User: My target is a cystatin domain-containing protein from Amblyomma: MNVYLHIALFFCGAVVAQGRAPTILGGWMHHENPSRSLKFFNLAFQAFATRVNPPYLRGINLKVVKASSQVVNGVNYKLEVEKAEVSCGFQQLAWPATYYNWNPYKNLLCWTGKVLEVCTIQLHENIRTQKVKIESFDCRKP

The starting minibinder is: DDFEFLLNIYMALYYEIKWLIKKAKKKGGASKKTIKKIKMLKRFAKEVAKLFIEAVEEEIRQDQ

Folding the sequences together gives this model.
């Protein structure tokens, strides 16, 4: 387990480790800096993977801008996720089967950041199995 | 931000590999073409993971 994962646990799920409880309104915990959480990012990507043909996931960029969780026989999550298009002319055209000209360092510089949709996603994580069910997935123009 | 970009690339690769493996299991095996694609995607994912770890370590050093 890497150092970043330990830090993420302190900010995402281990609120008592911070020494200060977040606001508990209606039993919901509202998380700060959710865009830096591996947990919320994983949940967002898991949700999008059910809606987007997997090869097309390489053409999008997700940012979790709001995240709330509630412990009720499992964990309910409510995420607000910005979907942006990653535009790299070579990258989008050249991700054919060969990957001949793929260079991770060059592709890291091909970021547009234009937000195309904002999606509200509600999920339920089962305590025993840790399986996640998508309860709702609604997108709107920004 | 390199952190969010690398994480998006890694997750996209992860889910594509997972999907290809799941399809191969349903078919009772994978074609040579599919195996080659999985190998190439795994190599890419490994390189992205290395860059991601470096970015996380650098962020930790800067926060100190």
């Amino acid at each position: 387990m890497n150092v970043y994962l330990h830090i993420a646990l302190f900010f995402c799920g281990a609120v008592v480790a911070q020494g200060r409880a977040p606001t508990i309104l209606g039993g919901w915990m509202h998380h700060e800096n959710p865009s830096r959480s591996l947990k919320f990012f994983n949940l967002a990507f898991q949700a999008f993977a059910t809606r987007v043909n997997p090869p097309y996931l390489r053409g999008i960029n997700l940012k979790v801008v709001k995240a709330s969780s509630q412990v009720v026989n499992g964990v309910n999550y409510k995420l607000e996720v910005e979907k942006a298009e990653v535009s790299c002319g070579f990258q989008q055209l050249a991700w054919p089967a060969t990957y001949y000209n793929w260079n991770p360092y060059k592709n890291l510089l091909c970021w547009t950041g234009k937000v195309l949709e904002v999606c509200t996603i509600q999920l339920h994580e089962n305590i025993r199995t840790q399986k996640v069910k998508i309860e709702s997935f609604d997108c709107r123009k920004p | 931000d390199d952190f969010e970009f690398l994480l998006n690339i890694y997750m996209a690769l992860y889910y594509e590999i997972k999907w290809l493996i799941k399809k191969a299991k349903k078919k009772g095996g994978a074609s040579k073409k599919t195996i080659k694609k999985i190998k190439m995607l795994k190599r890419f994912a490994k390189e992205v993971a290395k860059l991601f770890i470096e970015a996380v370590e650098e962020e930790i050093r800067q926060d100190q």

How does it sit on the target?

Expert: All structures and binding outcomes here are computed, not measured. The binder's first helix does most of the work. Its L7, M11 and Y15 lie along a target helix bearing F41 and F45, and its N8 hydrogen-bonds to target N61 and the L62 backbone. Binder E16 forms a salt bridge with target R58, while W19 rests against target P54 and P55. The second helix makes sparser contact, including around target Y99 and W102.

User: Does M11T make the binder less effective?

Expert: Yes, it is predicted to be far less effective. Binder M11 lies against target F41, N42 and F45, and the mutant has no reliable placement. Threonine is probably too short and polar for that aromatic patch.

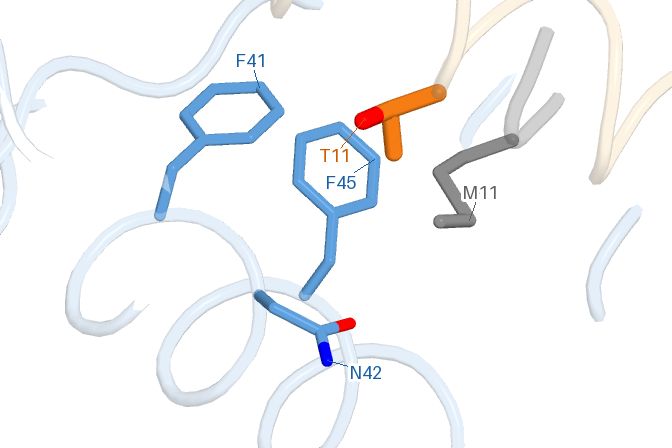
M11T, with the old side chain in gray, the new one in orange, and target F41, N42 and F45 in blue. Only one of the repeated predictions is pictured each time, with dashes for its possible hydrogen bonds; some don't hold up in repeat predictions, and the text doesn't count them.

User: Does E16M+V56I improve or worsen binding?

Expert: It greatly worsens predicted binding. Methionine cannot keep binder E16's salt bridge to target R58, whereas V56, on the second helix, has no steady contact to lose. The missing charge is the likelier cause, but the mutant gives no dependable pose to check.

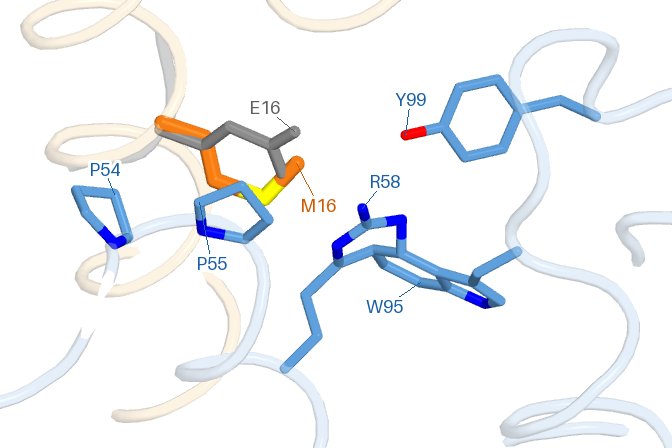
E16M laid onto the earlier pose, near target P54, P55 and R58.

User: Would moving to F3N+A12M improve our hit?

Expert: No, a large setback is predicted, with no settled binding mode. Binder F3 originally leans on target R36, and A12 tucks against target F45, L57 and R58. Methionine may overcrowd that spot, though either swap could be responsible.

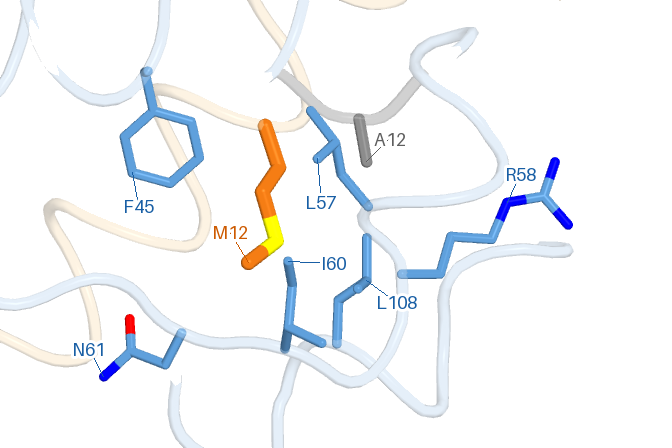
A12M among target F45, L57, R58 and I60.

User: Where does M11N+F44W stand against the best design so far?

Expert: Far behind in the predictions, and without a trustworthy pose. Binder M11 again gives way to a short polar residue beside target F41 and F45, while F44 grows bulkier beside target Y99 and W102. Given M11T, losing the methionine may be explanation enough.

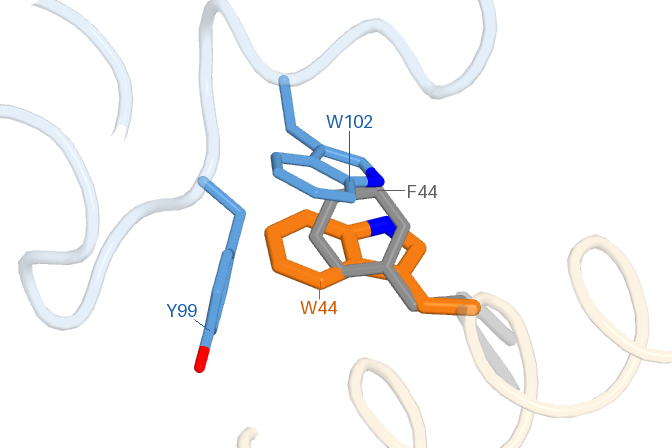
F44W laid onto the earlier pose, beside target Y99 and W102.

User: Is the binder less effective with E4F+F44L?

Expert: No, it is predicted to be more effective, and both swaps carry forward. Binder position 4 leaves target K63 for R36, S37, L38 and F41, plausibly extending the hydrophobic interface. Position 44 trades target Y99 and W102 for P104. As the pose shifts, binder N8 exchanges its hydrogen bond to target N61 for one to the I60 backbone. Neither swap can take sole credit.

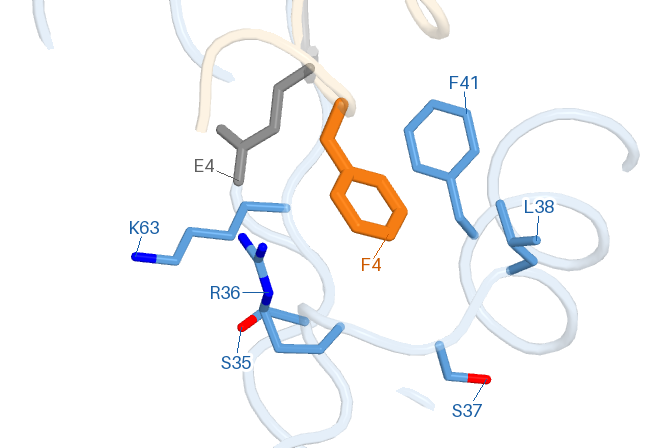
E4F with target R36, L38, F41 and K63.

User: Can you tell me whether N8M+E16W helps or hurts?

Expert: It hurts badly in the predictions, leaving the placement uncertain. Methionine cannot reproduce binder N8's hydrogen bonds to the target backbone at I60 and L62, and tryptophan has no charge to pair with target R58. Both losses probably matter.

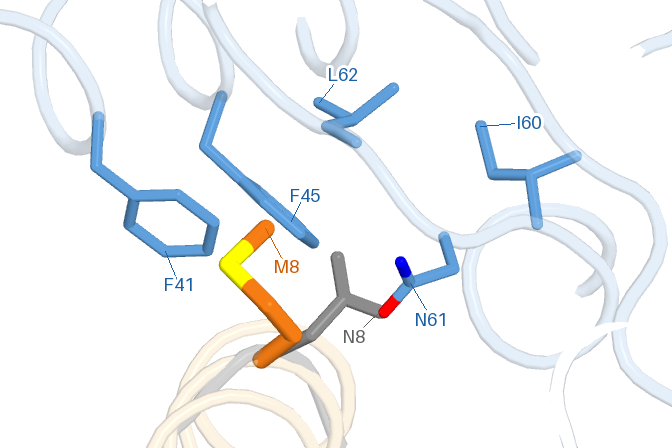
N8M laid onto the earlier pose, near target F41, I60, N61 and L62.

User: Would switching to E16D be an improvement?

Expert: No, it is a major predicted setback, with no convincing pose. Binder E16 touches target P54 and P55 while pairing with R58. Aspartate keeps the charge but is a carbon shorter and less suited to helices, so charge alone seems insufficient.

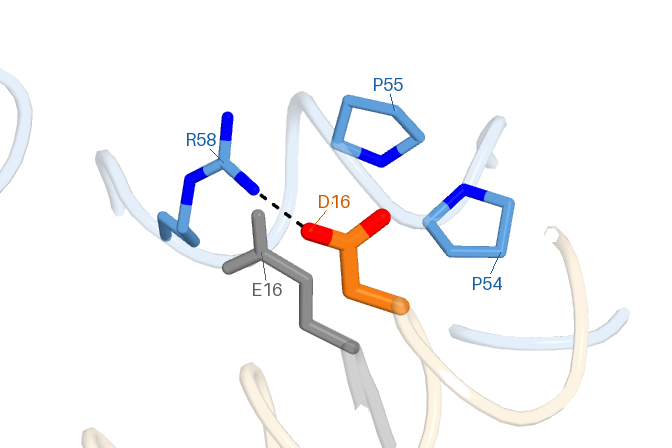
E16D beside target P54, P55 and R58.

User: How does K37R+V48L compare with the best design so far?

Expert: It is predicted to be level, so neither swap stays. Both second-helix positions lack steady contacts beforehand. In the shifted pose, binder L48 meets target W102, but R37 approaches the target's likewise positive R58. Packing and repulsion may cancel.

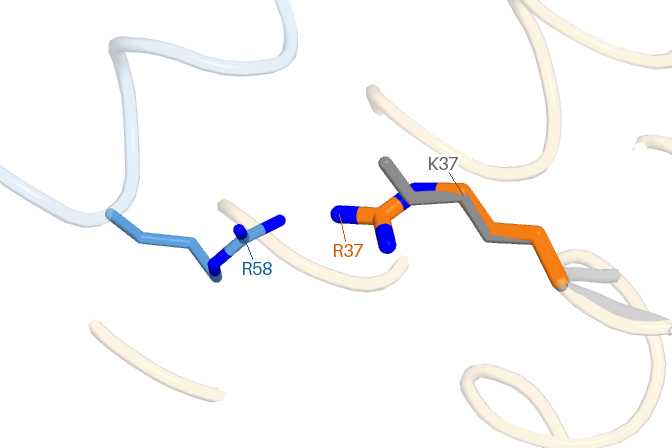
K37R near target R58, with the old binder laid onto the new pose.

User: Does N8Y+W19F weaken the binder?

Expert: Yes, predicted binding is far weaker, and no clear pose emerges. Tyrosine is probably too large for the place where binder N8 meets the target backbone. Phenylalanine also offers target P54 and P55 less ring surface than W19 does. The two effects cannot be separated.

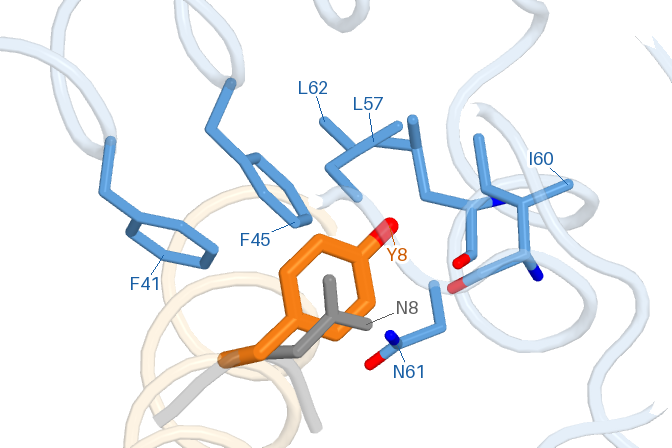
N8Y laid onto the earlier pose, among target F41, F45, I60 and L62.

User: Is binding better or worse with L7M?

Expert: Neither; the prediction looks neutral, and leucine stays. Binder L7 touches target F41, while methionine also reaches target F10, F11 and L38 in a shifted pose. Binder F3 moves from target L38 to F10. The added contacts bring no evident benefit.

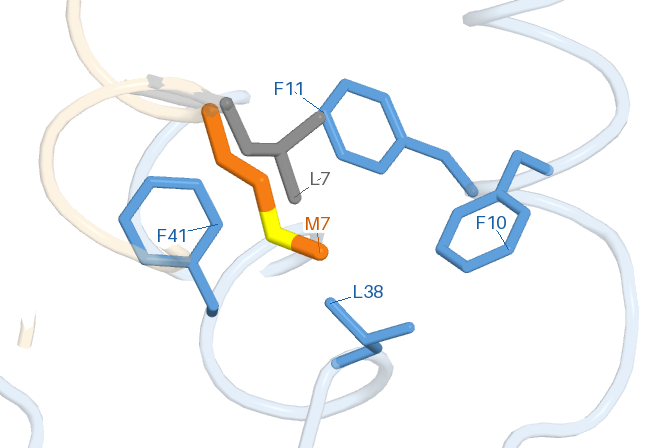
L7M with target F10, F11, L38 and F41, the old binder laid onto the new pose.

User: Would adopting D2K+L44Q improve our hit?

Expert: Yes, an improvement is predicted, and this becomes the best design so far. Binder position 44 moves from target P104 to W102, whose ring could suit glutamine's flat amide. Position 2 has no steady contact before or after, and the shifted pose loses binder N8's bond to target I60. These contacts do not clearly explain the gain.

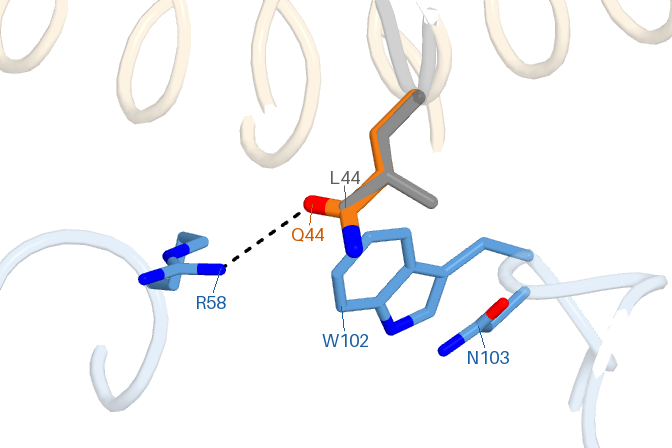
L44Q with target R58, W102 and N103, the old binder laid onto the new pose.

User: Where does F52M stand relative to that design?

Expert: Ahead in predicted binding, so it is kept. Binder F52, on the second helix, only grazes target F11, and methionine finds no lasting partner. The pose shifts, but no direct contact accounts for the result.

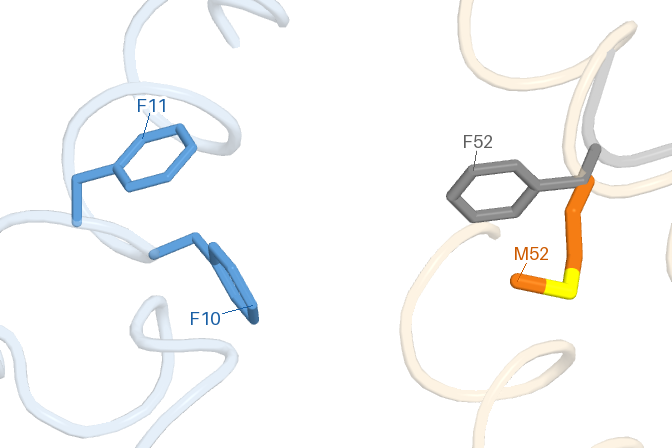
F52M near target F10 and F11.

User: Does F3H+L13P render the binder less effective?

Expert: Yes, far less, according to the prediction. Binder position 3 leaves target L38 to hydrogen-bond with Y105, and position 13 leaves target R58 for F90 and W95. Proline probably disrupts the main binding helix, although histidine may share the blame.

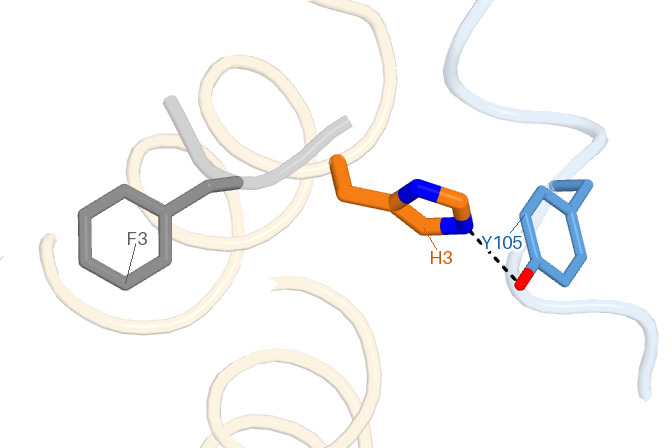
F3H beside target Y105, with the old binder laid onto the new pose.

User: Does L51E strengthen or weaken binding?

Expert: Neither; it is modelled as neutral and is not kept. Binder L51 rests on target W102, whereas glutamate only brushes target N101, W102 and N103. That leucine contact appears dispensable.

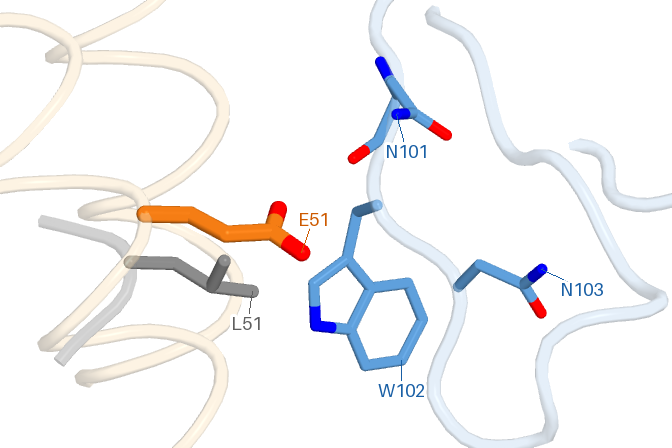
L51E near target N101, W102 and N103.

User: Would the F4I mutant be a step forward?

Expert: No, it is a predicted setback. Binder F4 sits against target R36, L38 and F41, while isoleucine merely skims the nearby surface. Binder M11 gains contact with target F41 in the shifted pose, apparently without making up for the ring's lost reach.

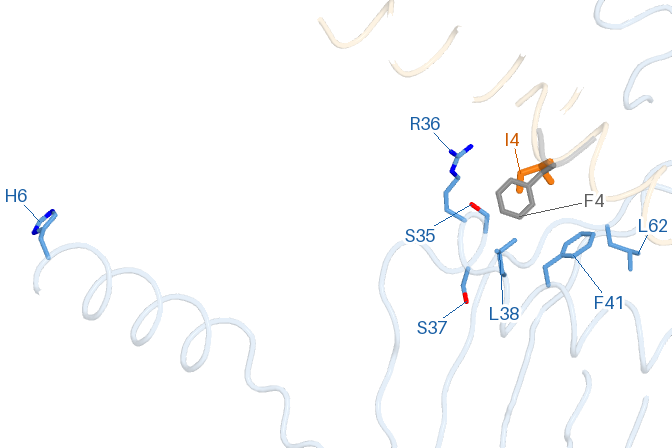
F4I with target S35, R36, L38 and F41.

User: Where does I60K rank against the best design so far?

Expert: Level in the predictions, so isoleucine stays. Neither residue steadily touches the target from this spot near the binder's C-terminus. Binder Y10 picks up a contact with target I7, to no apparent effect.

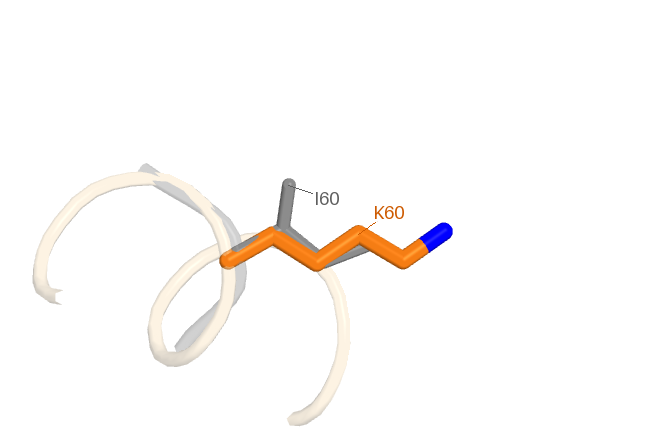
I60K with the old binder laid onto the new pose and no target residue close enough to draw.

User: Which design is best overall, and what does this target want?

Expert: The best carries D2K+E4F+F44Q+F52M relative to the start and is predicted to bind far better, with a confidently modelled interface: DKFFFLLNIYMALYYEIKWLIKKAKKKGGASKKTIKKIKMLKRQAKEVAKLMIEAVEEEIRQDQ

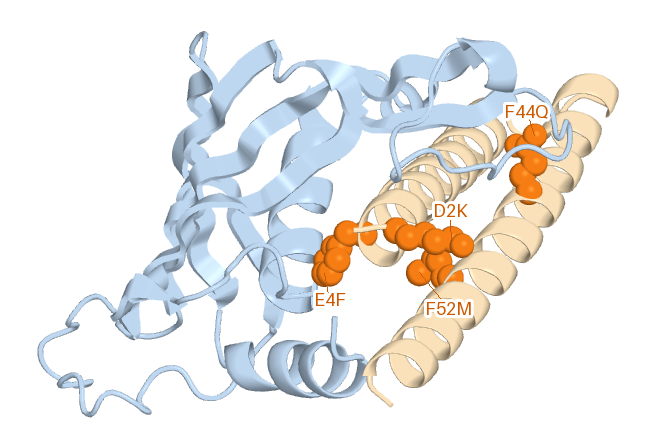
The final complex, with the target in pale blue, the binder in pale orange, and side chains that differ from the start as orange spheres.

The predictions favor an unbroken first helix with a largely hydrophobic face. That means an aromatic ring at binder position 4 against target L38 and F41, and methionine at 11 against target F45. Binder A12 fits closely against target L57 and R58, Y15 covers target F45 and A49, and W19 covers target P54 and P55, though no mutant tests these individually.

Polar anchors also appear important: a compact asparagine at binder position 8 to bond with the target backbone, and glutamate at 16, long enough to pair with target R58. The second helix is more tolerant, accepting polar residues at 44 and 51.

The predictions disfavor short polar residues at binder position 11 and shortening the side chain at 4 or 16. Judging from paired swaps, bulk at 8 or 12, loss of charge at 16 and proline at 13 are probably also best avoided.